Editing a nanobody against integration host factor subunit beta

The target was integration host factor subunit beta, from Pseudomonadota.

Target sequence: MTRSELIAALAAANPHLRQPDVELIVATILEEISAALARGDRVELRGFGAFTAKRRDPRTGRNPRTGEAVEVTGKAVPYFKPGKELRERVNGGPLQSRGGKERPVAGD

Starting nanobody sequence: QVQLQESGGGLVQPGGSLRLSCAASGDISGIIMVGWYRQSPGKQRELVATILSGGSTKHVYSVKGRFTISRENAKNAWYLQMNSLKPEDTGVYYCHALRLFRESSWGQGTQVTVSS

Co-folded model of the target and the binder:
């Protein structure tokens, strides 16, 4: 799914939202995740997973070509931990995520 | 689920000000974004301003510099301060709460009328 396809899907599911407004919503969410990670903050999205920046400490490594010791600087790396629901969906789920008929949750 | 209640609408003269409030109750922990939308007669509901849980805001061009969206964390409330109001700002204003992977929530709306 591309970003454009995501925007189209969201617009279809939210008929009171215009497509330019959906585009702004998507952009704003992505910008916030990026900014939060740059601050070292965690972003948790219930039902999906959590975004964090994992810190790696400085260490001495080896140049794999020459064997010389080199200094590896510490850095923060973006990390995503998928939640339980997402992990089950990716693996096809034993009972409820197979290609069987979904039970829609109707709003009353 | 999230329940949203708007307030603060009313009749105001051009150049006047109003402050809209949106109070949230229920399962508010998953709200990642709140937006104010307006619906003018005969038009679709349009985004006016939005604020992320992290504090970042966006305002559409037609209200930039006149309207300000904000949040009061202690009260689970969001506000739209509307200054220098014009007749074209007339409409029903809705608060909208986005929760990822869940149906979004709308308030019932509050009427803003800008007229002489």
């Amino acid at each position: 799914m591309t970003r454009s396809e995501l925007i189209a899907a969201l617009a279809a599911a939210n008929p009171h939202l215009r497509q330019p407004d959906v585009e702004l919503i998507v952009a704003t969410i992505l910008e916030e995740i990026s900014a939060a990670l740059a601050r070292g903050d965690r972003v948790e999205l219930r039902g999906f997973g959590a975004f964090t920046a994992k810190r790696r400490d400085p260490r001495t490594g080896r140049n794999p070509r020459t064997g010389e010791a080199v200094e590896v600087t510490g850095k923060a790396v973006p990390y995503f931990k998928p939640g339980k629901e997402l992990r089950e969906r990716v693996n096809g789920g034993p009972l409820q995520s197979r290609g069987g008929k979904e039970r829609p949750v109707a709003g009353d | 689920q999230v329940q949203l209640q708007e307030s603060g609408g009313g009749l105001v003269q051009p150049g006047g000000s109003l402050r809209l409030s949106c109070a949230a109750s229920g399962d508010i922990s998953g709200i990642i974004m709140v937006g104010w939308y307006r619906q003018s007669p005969g038009k679709q509901r349009e985004l006016v301003a939005t604020i992320l849980s992290g504090g970042s805001t966006k305002h559409v061009y037609s209200v930039k510099g006149r309207f300000t969206i904000s949040r009061e964390n202690a009260k689970n409330a969001w506000y739209l301060q509307m200054n220098s109001l014009k007749p074209e700002d007339t409409g029903v204003y809705y608060c909208h709460a986005l929760r990822l992977f869940r149906e979004s929530s709308w308030g019932q709306g509050t009427q803003v009328t800008v007229s002489s």

All structures and changes in binding described here were predicted by computer, and none was measured in an experiment.

The first design carried K58L in CDR2, counting residues sequentially along the chain, and it was predicted to bind worse than the starting nanobody. The binder's K58 had rested against L24 and T28 on a target helix and formed a salt bridge with E31. Leucine kept a greasy side chain but gave up the charge, which may have been the cost, although the variant could not be placed reliably. The starting sequence remained the current lead.

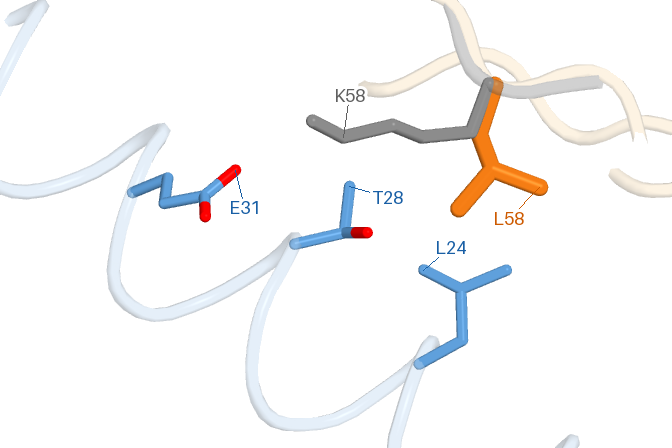
K58L is overlaid on the earlier pose near target L24, T28 and E31, with the old side chain in gray, the new one in orange and target residues in blue. In every panel, a dashed line is a polar contact in that particular model; the text counts only contacts that most of the models share.

The next design combined L52R and S56R, both in CDR2, and came out far behind in the prediction. The binder's L52 had packed against target E32, while S56 only grazed it. Arginines might seem natural partners for a glutamate, but no trustworthy pose emerged, and this pair alone could not show which edit was responsible.

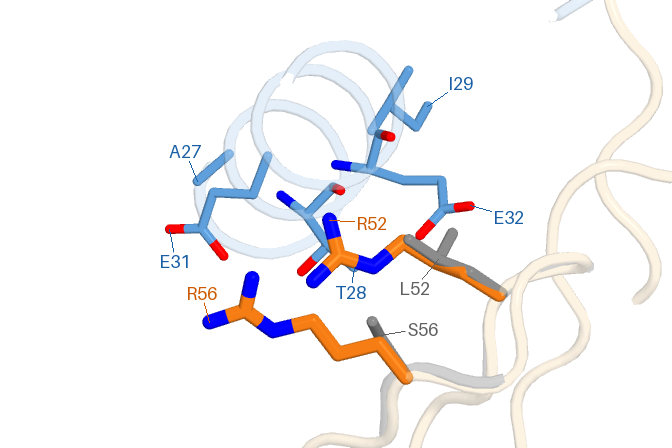
L52R and S56R are overlaid on the earlier pose beside target T28, I29, E31 and E32.

In CDR3, S104H was strongly disfavored by the calculation. The binder's serine had made a hydrogen bond to N14 in a target loop. Histidine can form hydrogen bonds too, but its ring may have been too bulky for a site that suited a small hydroxyl. The variant's placement was too uncertain to check this.

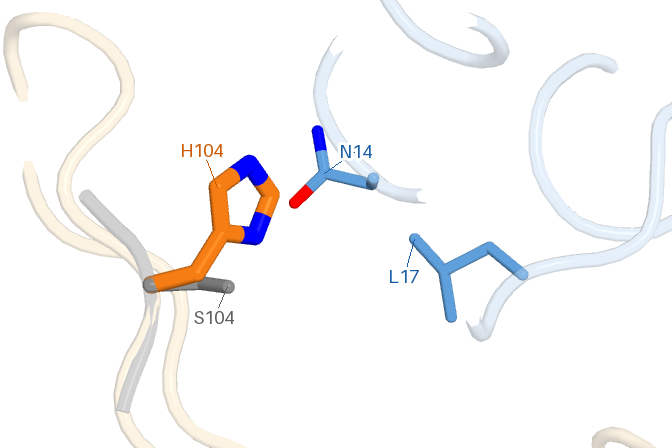
S104H is superimposed on the earlier pose with target N14 and L17.

Back in CDR2, S56K was predicted to bind better. Where the serine had hardly reached target E32, the lysine packed against it. A longer, positively charged side chain plausibly suited this acidic part of the helix, though the model showed no salt bridge. This design became the current lead, and S56K was carried forward.

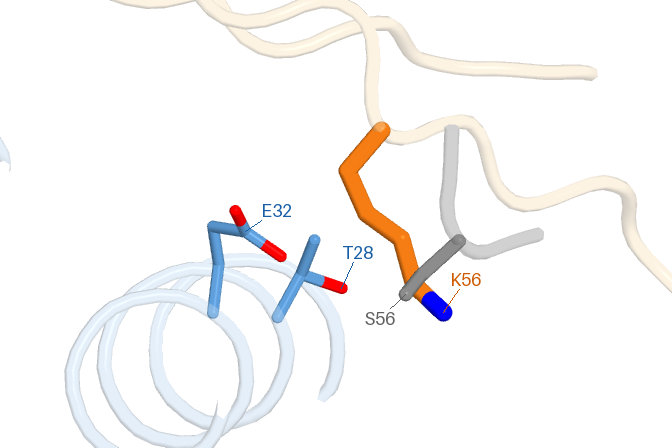
S56K is shown with target T28 and E32.

On that background, the CDR3 edit L100E underperformed badly in silico. The binder's leucine had lain against target F48, a hydrophobic contact with a strand residue. The glutamate variant had no dependable pose, but a likely explanation is that a carboxylate paid heavily for leaving water to sit beside a phenyl ring. L100 was kept.

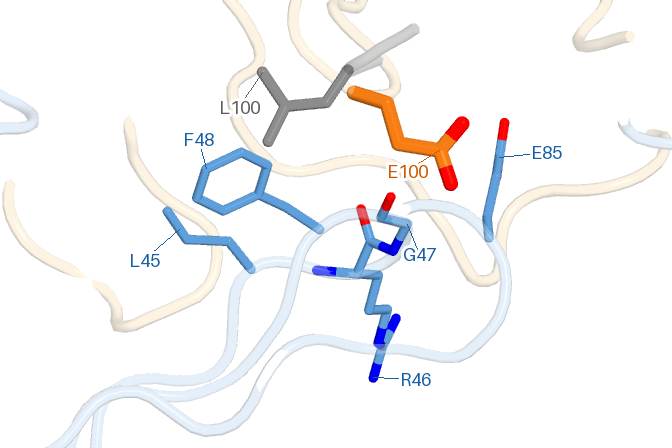
L100E is laid onto the earlier pose near target L45, F48 and E85.

Nearby in CDR3, L98Y was predicted to destabilize the complex severely. The binder's L98 had only brushed target I25, so a larger residue might have been expected to add packing. Instead the prediction settled on no clear arrangement. Perhaps the ring crowded the interface or disturbed the loop, since a light contact need not mean spare room.

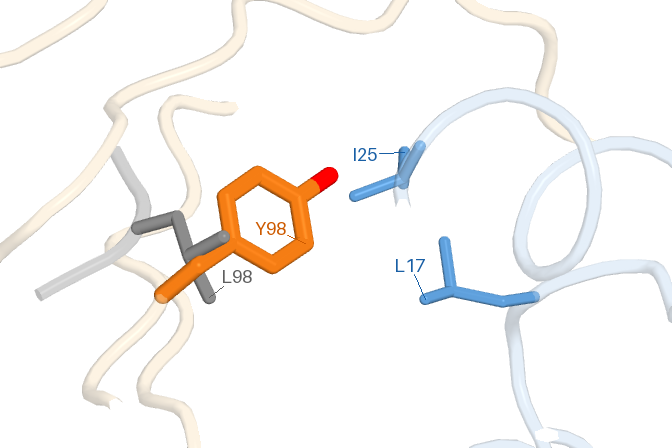
L98Y appears beside target L17 and I25.

Two CDR3 edits, H96S and F101Y, were then made together, and the design came out behind the current lead. Serine at 96 lost the histidine's faint contact with target L17. The binder's F101 had nestled among target G47, F48, E85, L86 and R89. Tyrosine kept E85 and R89 and hydrogen bonded to the G47 backbone, but no longer packed against F48 or L86. Trading hydrophobic contact for a polar bond may have hurt, though H96S could also have contributed. Neither edit was kept.

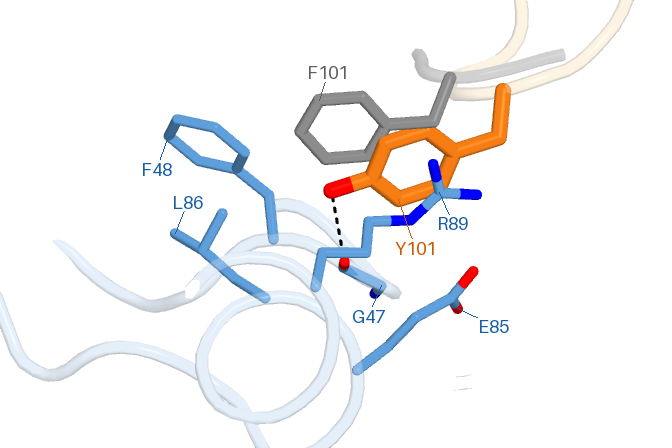
F101Y is shown among target G47, F48, E85, L86 and R89.

With L52Y in CDR2, the nanobody was predicted to bind much worse. In the current lead, L52 sat against T28, I29 and E32 along the target helix. The tyrosine variant could not be positioned with confidence, and a reasonable inference is that its long, rigid side chain did not fit where leucine had.

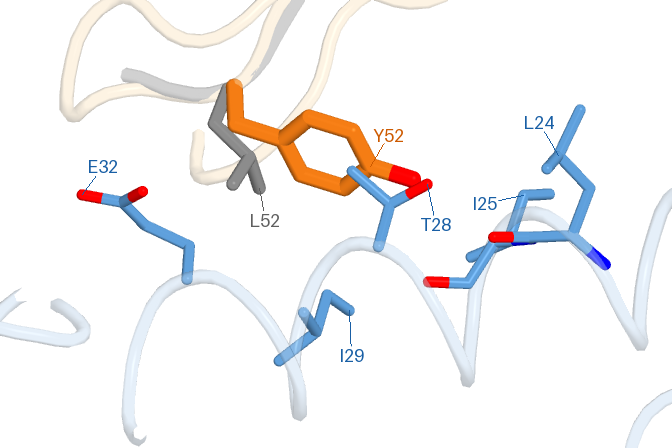
L52Y is overlaid on the earlier pose next to target T28, I29 and E32.

One position along, S53R fell far behind in the prediction. The binder's serine had made only glancing contact with E44 on a target strand. Arginine offered an opposite charge, yet there was no reliable pose in which to look for a salt bridge. The contacts did not explain so large a loss.

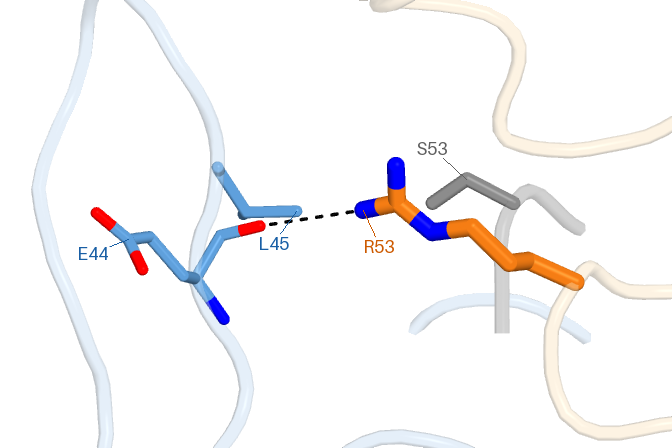
S53R is drawn with target E44 and L45.

The calculation strongly disfavored the next edit, S104L in CDR3. In the current lead, the serine only skimmed target N14, and with leucine the binding arrangement became uncertain. Both a polar ring and a nonpolar branched chain had now fared poorly here, suggesting that serine's small size or its effect on loop shape mattered more than its direct contact.

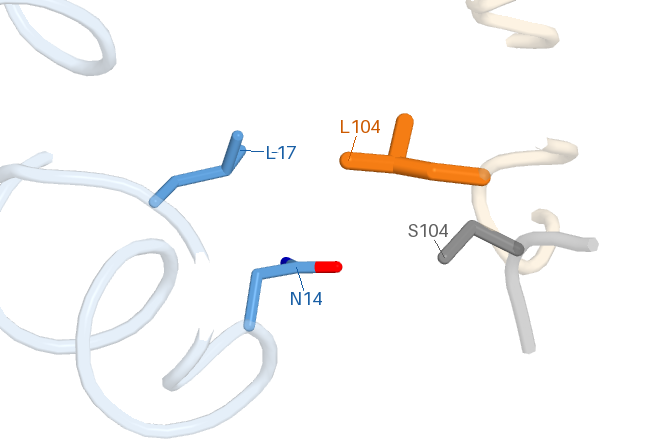
S104L is shown near target N14 and L17.

Next came F101L in CDR3, which outperformed the current lead in silico. Leucine retained the phenylalanine's packing against target F48, E85 and R89, dropped the contacts with G47 and L86, and gained a hydrogen bond from its own backbone to R89. The smaller hydrophobic side chain may have let the loop settle into a better position. The current lead now carried S56K and F101L.

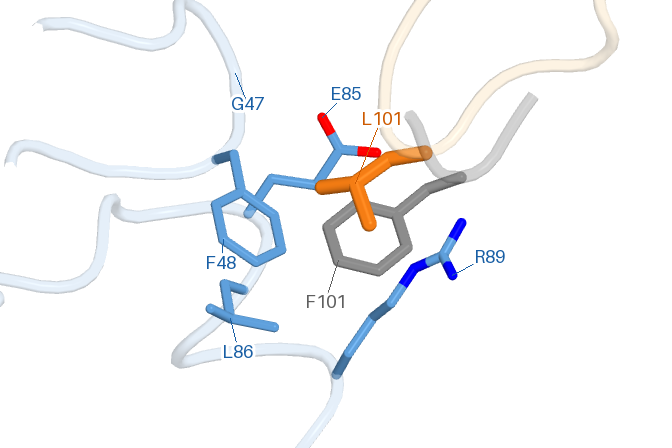
F101L appears among target G47, F48, E85, L86 and R89.

At the same position, L101S was predicted to bind far worse. Serine removed most of the nonpolar surface that leucine had presented to target F48, E85 and R89, and no convincing pose remained. A backbone hydrogen bond to R89 was still chemically possible, so the result suggested that the side chain's packing was needed as well.

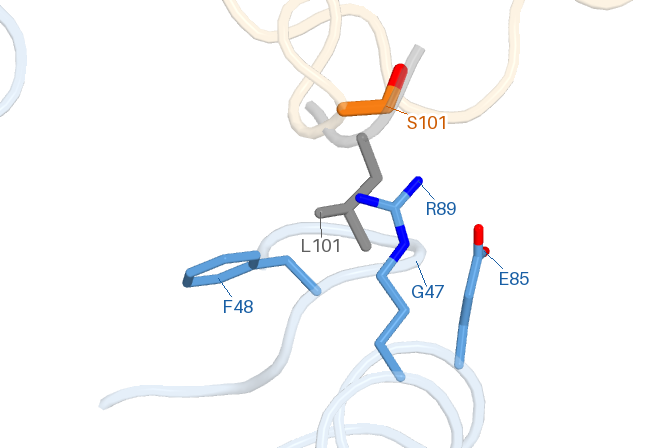
L101S is superimposed on the earlier pose with target F48, E85 and R89.

The following design, L101K, underperformed by a wide margin in silico. Lysine could in principle have paired with target E85, but it would also have brought a positive charge close to R89 and the hydrophobic F48. With the pose unresolved, that remained an inference, though it agreed with the poorer showing of every design with a polar residue here. L101 stayed.

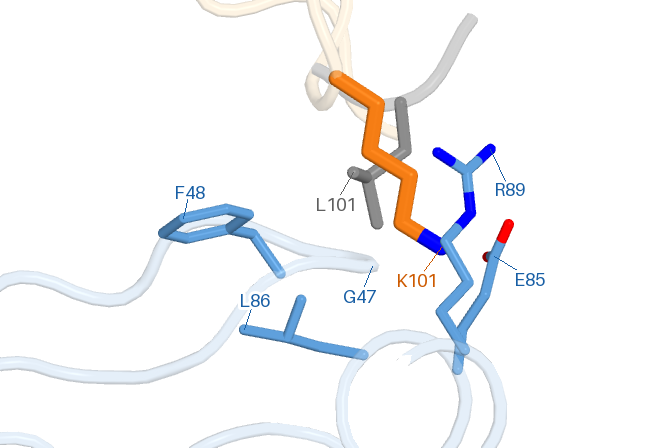
L101K is laid onto the earlier pose among target F48, E85, L86 and R89.

In CDR2, L52I and K56W together were predicted to destabilize the complex greatly. Isoleucine still touched target E32 but exchanged the leucine's contact with T28 for one with I29. Tryptophan packed against E32 and hydrogen bonded to it, while lacking the lysine's charge. Either the altered branching or the bulky neutral ring could have been responsible. Despite the added hydrogen bond, the current lead was unchanged.

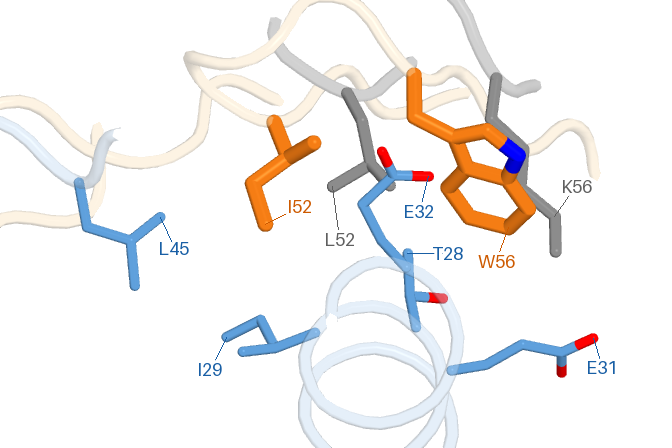
L52I and K56W are shown with target T28, I29, E31 and E32.

The next design paired I32N in CDR1 with S53I in CDR2, and it came out ahead in the prediction. The binder's I32 had scarcely touched target I29 and L45, whereas asparagine packed against L45 and R46 and hydrogen bonded to the R46 backbone. The binder's S53 had no consistent contact by this stage, and isoleucine there reached R46 too. Meanwhile, the binder's L52 shifted from target T28 to I29.

An amide suits an exposed backbone, and isoleucine can lie against the carbon chain of an arginine, so a better hold around R46 was a plausible reason for the gain. Neither edit was tested alone, and both joined the current lead.

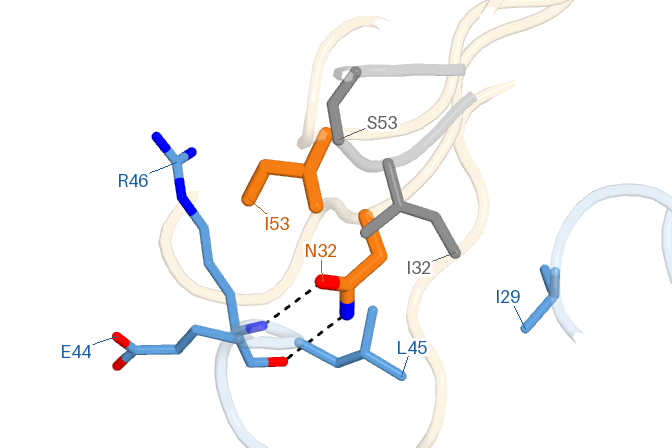
I32N and S53I are drawn beside target I29, E44, L45 and R46.

L52R, this time by itself, was heavily disfavored by the calculation. The binder's leucine had rested on target I29 and E32, and the arginine variant could not be placed reliably. Losing the hydrophobic fit probably outweighed any attraction to the glutamate. This edit might therefore have been enough to explain the earlier double arginine result, leaving the effect of S56R unknown.

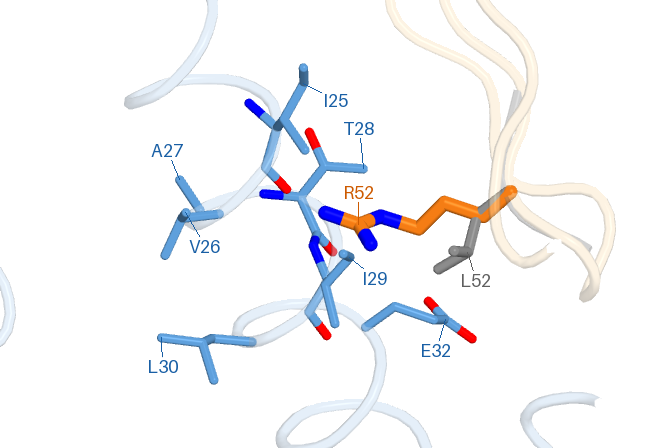
L52R is overlaid on the earlier pose near target I25, T28, I29 and E32.

In CDR1, S29G left predicted binding essentially unchanged. Serine and glycine each made only marginal contact with target R46, so the hydroxyl appeared to contribute little at the edge of the interface. The current lead kept its serine.

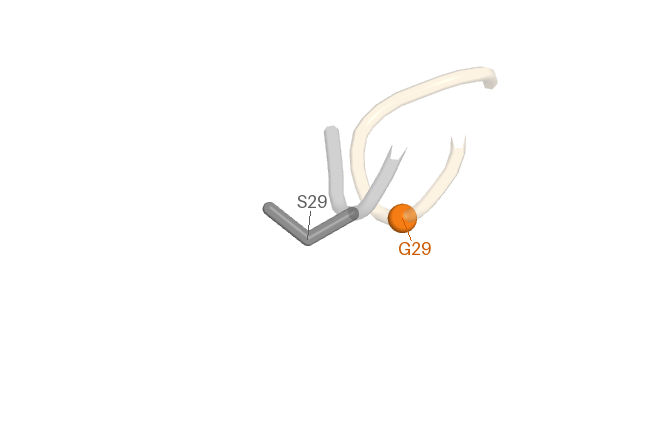
S29G is shown with no target residue close enough to be drawn.

The CDR3 edit R102H came out about level in the prediction. The binder's arginine had formed a salt bridge with target E85, and histidine replaced it with a hydrogen bond and packing against the same residue. One polar interaction apparently compensated for the other, and R102 was retained.

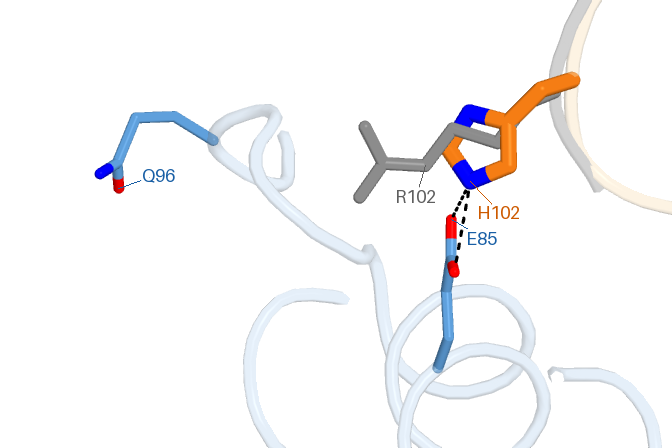
R102H appears with target E85 and Q96.

Combining S29Y in CDR1 with L98Y in CDR3 gave a design predicted to bind much worse. Both tyrosines turned faint contacts into packing, Y29 with target R46 and Y98 with target I25, but the binder's M33 lost its contact with target T28. The added bulk may have displaced the binder from the helix. L98Y was the likelier cause, given its earlier result alone, although S29Y could not be cleared. Neither edit was adopted.

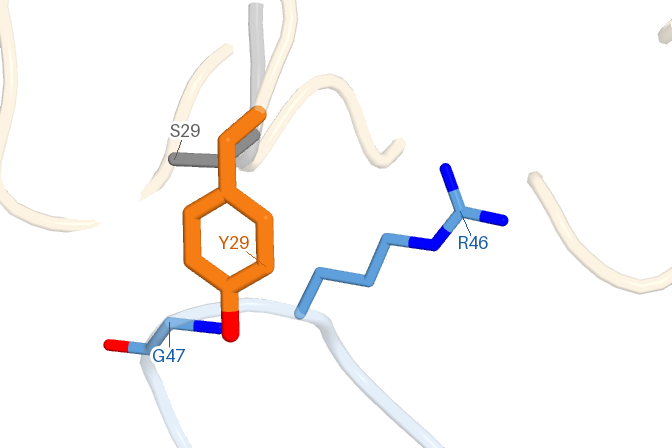
S29Y is shown beside target R46 and G47.

The best design overall carried I32N, S53I, S56K and F101L. It was predicted to bind far better than the starting nanobody, with moderate confidence in the modelled interface.

Final nanobody sequence: QVQLQESGGGLVQPGGSLRLSCAASGDISGINMVGWYRQSPGKQRELVATILIGGKTKHVYSVKGRFTISRENAKNAWYLQMNSLKPEDTGVYYCHALRLLRESSWGQGTQVTVSS

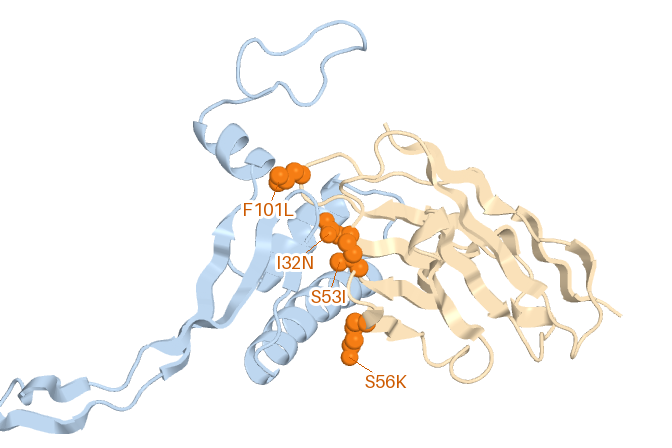
The whole final complex is shown with the target in pale blue, the binder in pale orange and the side chains that differ from the start as orange spheres.

Taken together, the predictions favored a binder that met the target helix with moderately sized hydrophobic residues flanked by lysines. The binder's M33 covered target I25, T28 and I29, its L52 sat on I29 and E32, and its K56 and K58 met E32 and E31, respectively. At target F48, the calculation favored leucines at binder positions 100 and 101, with either arginine or histidine at 102 to engage target E85. Around target L45 and R46, it favored an amide at binder position 32 together with isoleucine at 53. Framework residues Y37, Q44, R45, E46, L47 and W106 contacted the target between H16 and L24, but their preferences were never tested.

The predictions argued against polar or charged side chains at binder positions 100 and 101, against larger ones at 52, 98 and 104, and against giving up the lysine at 58. Arginine at 52 or 53 was disfavored even with a target glutamate nearby. On this surface, a complementary charge or an extra contact seemed to help predicted binding only where the side chain also fitted.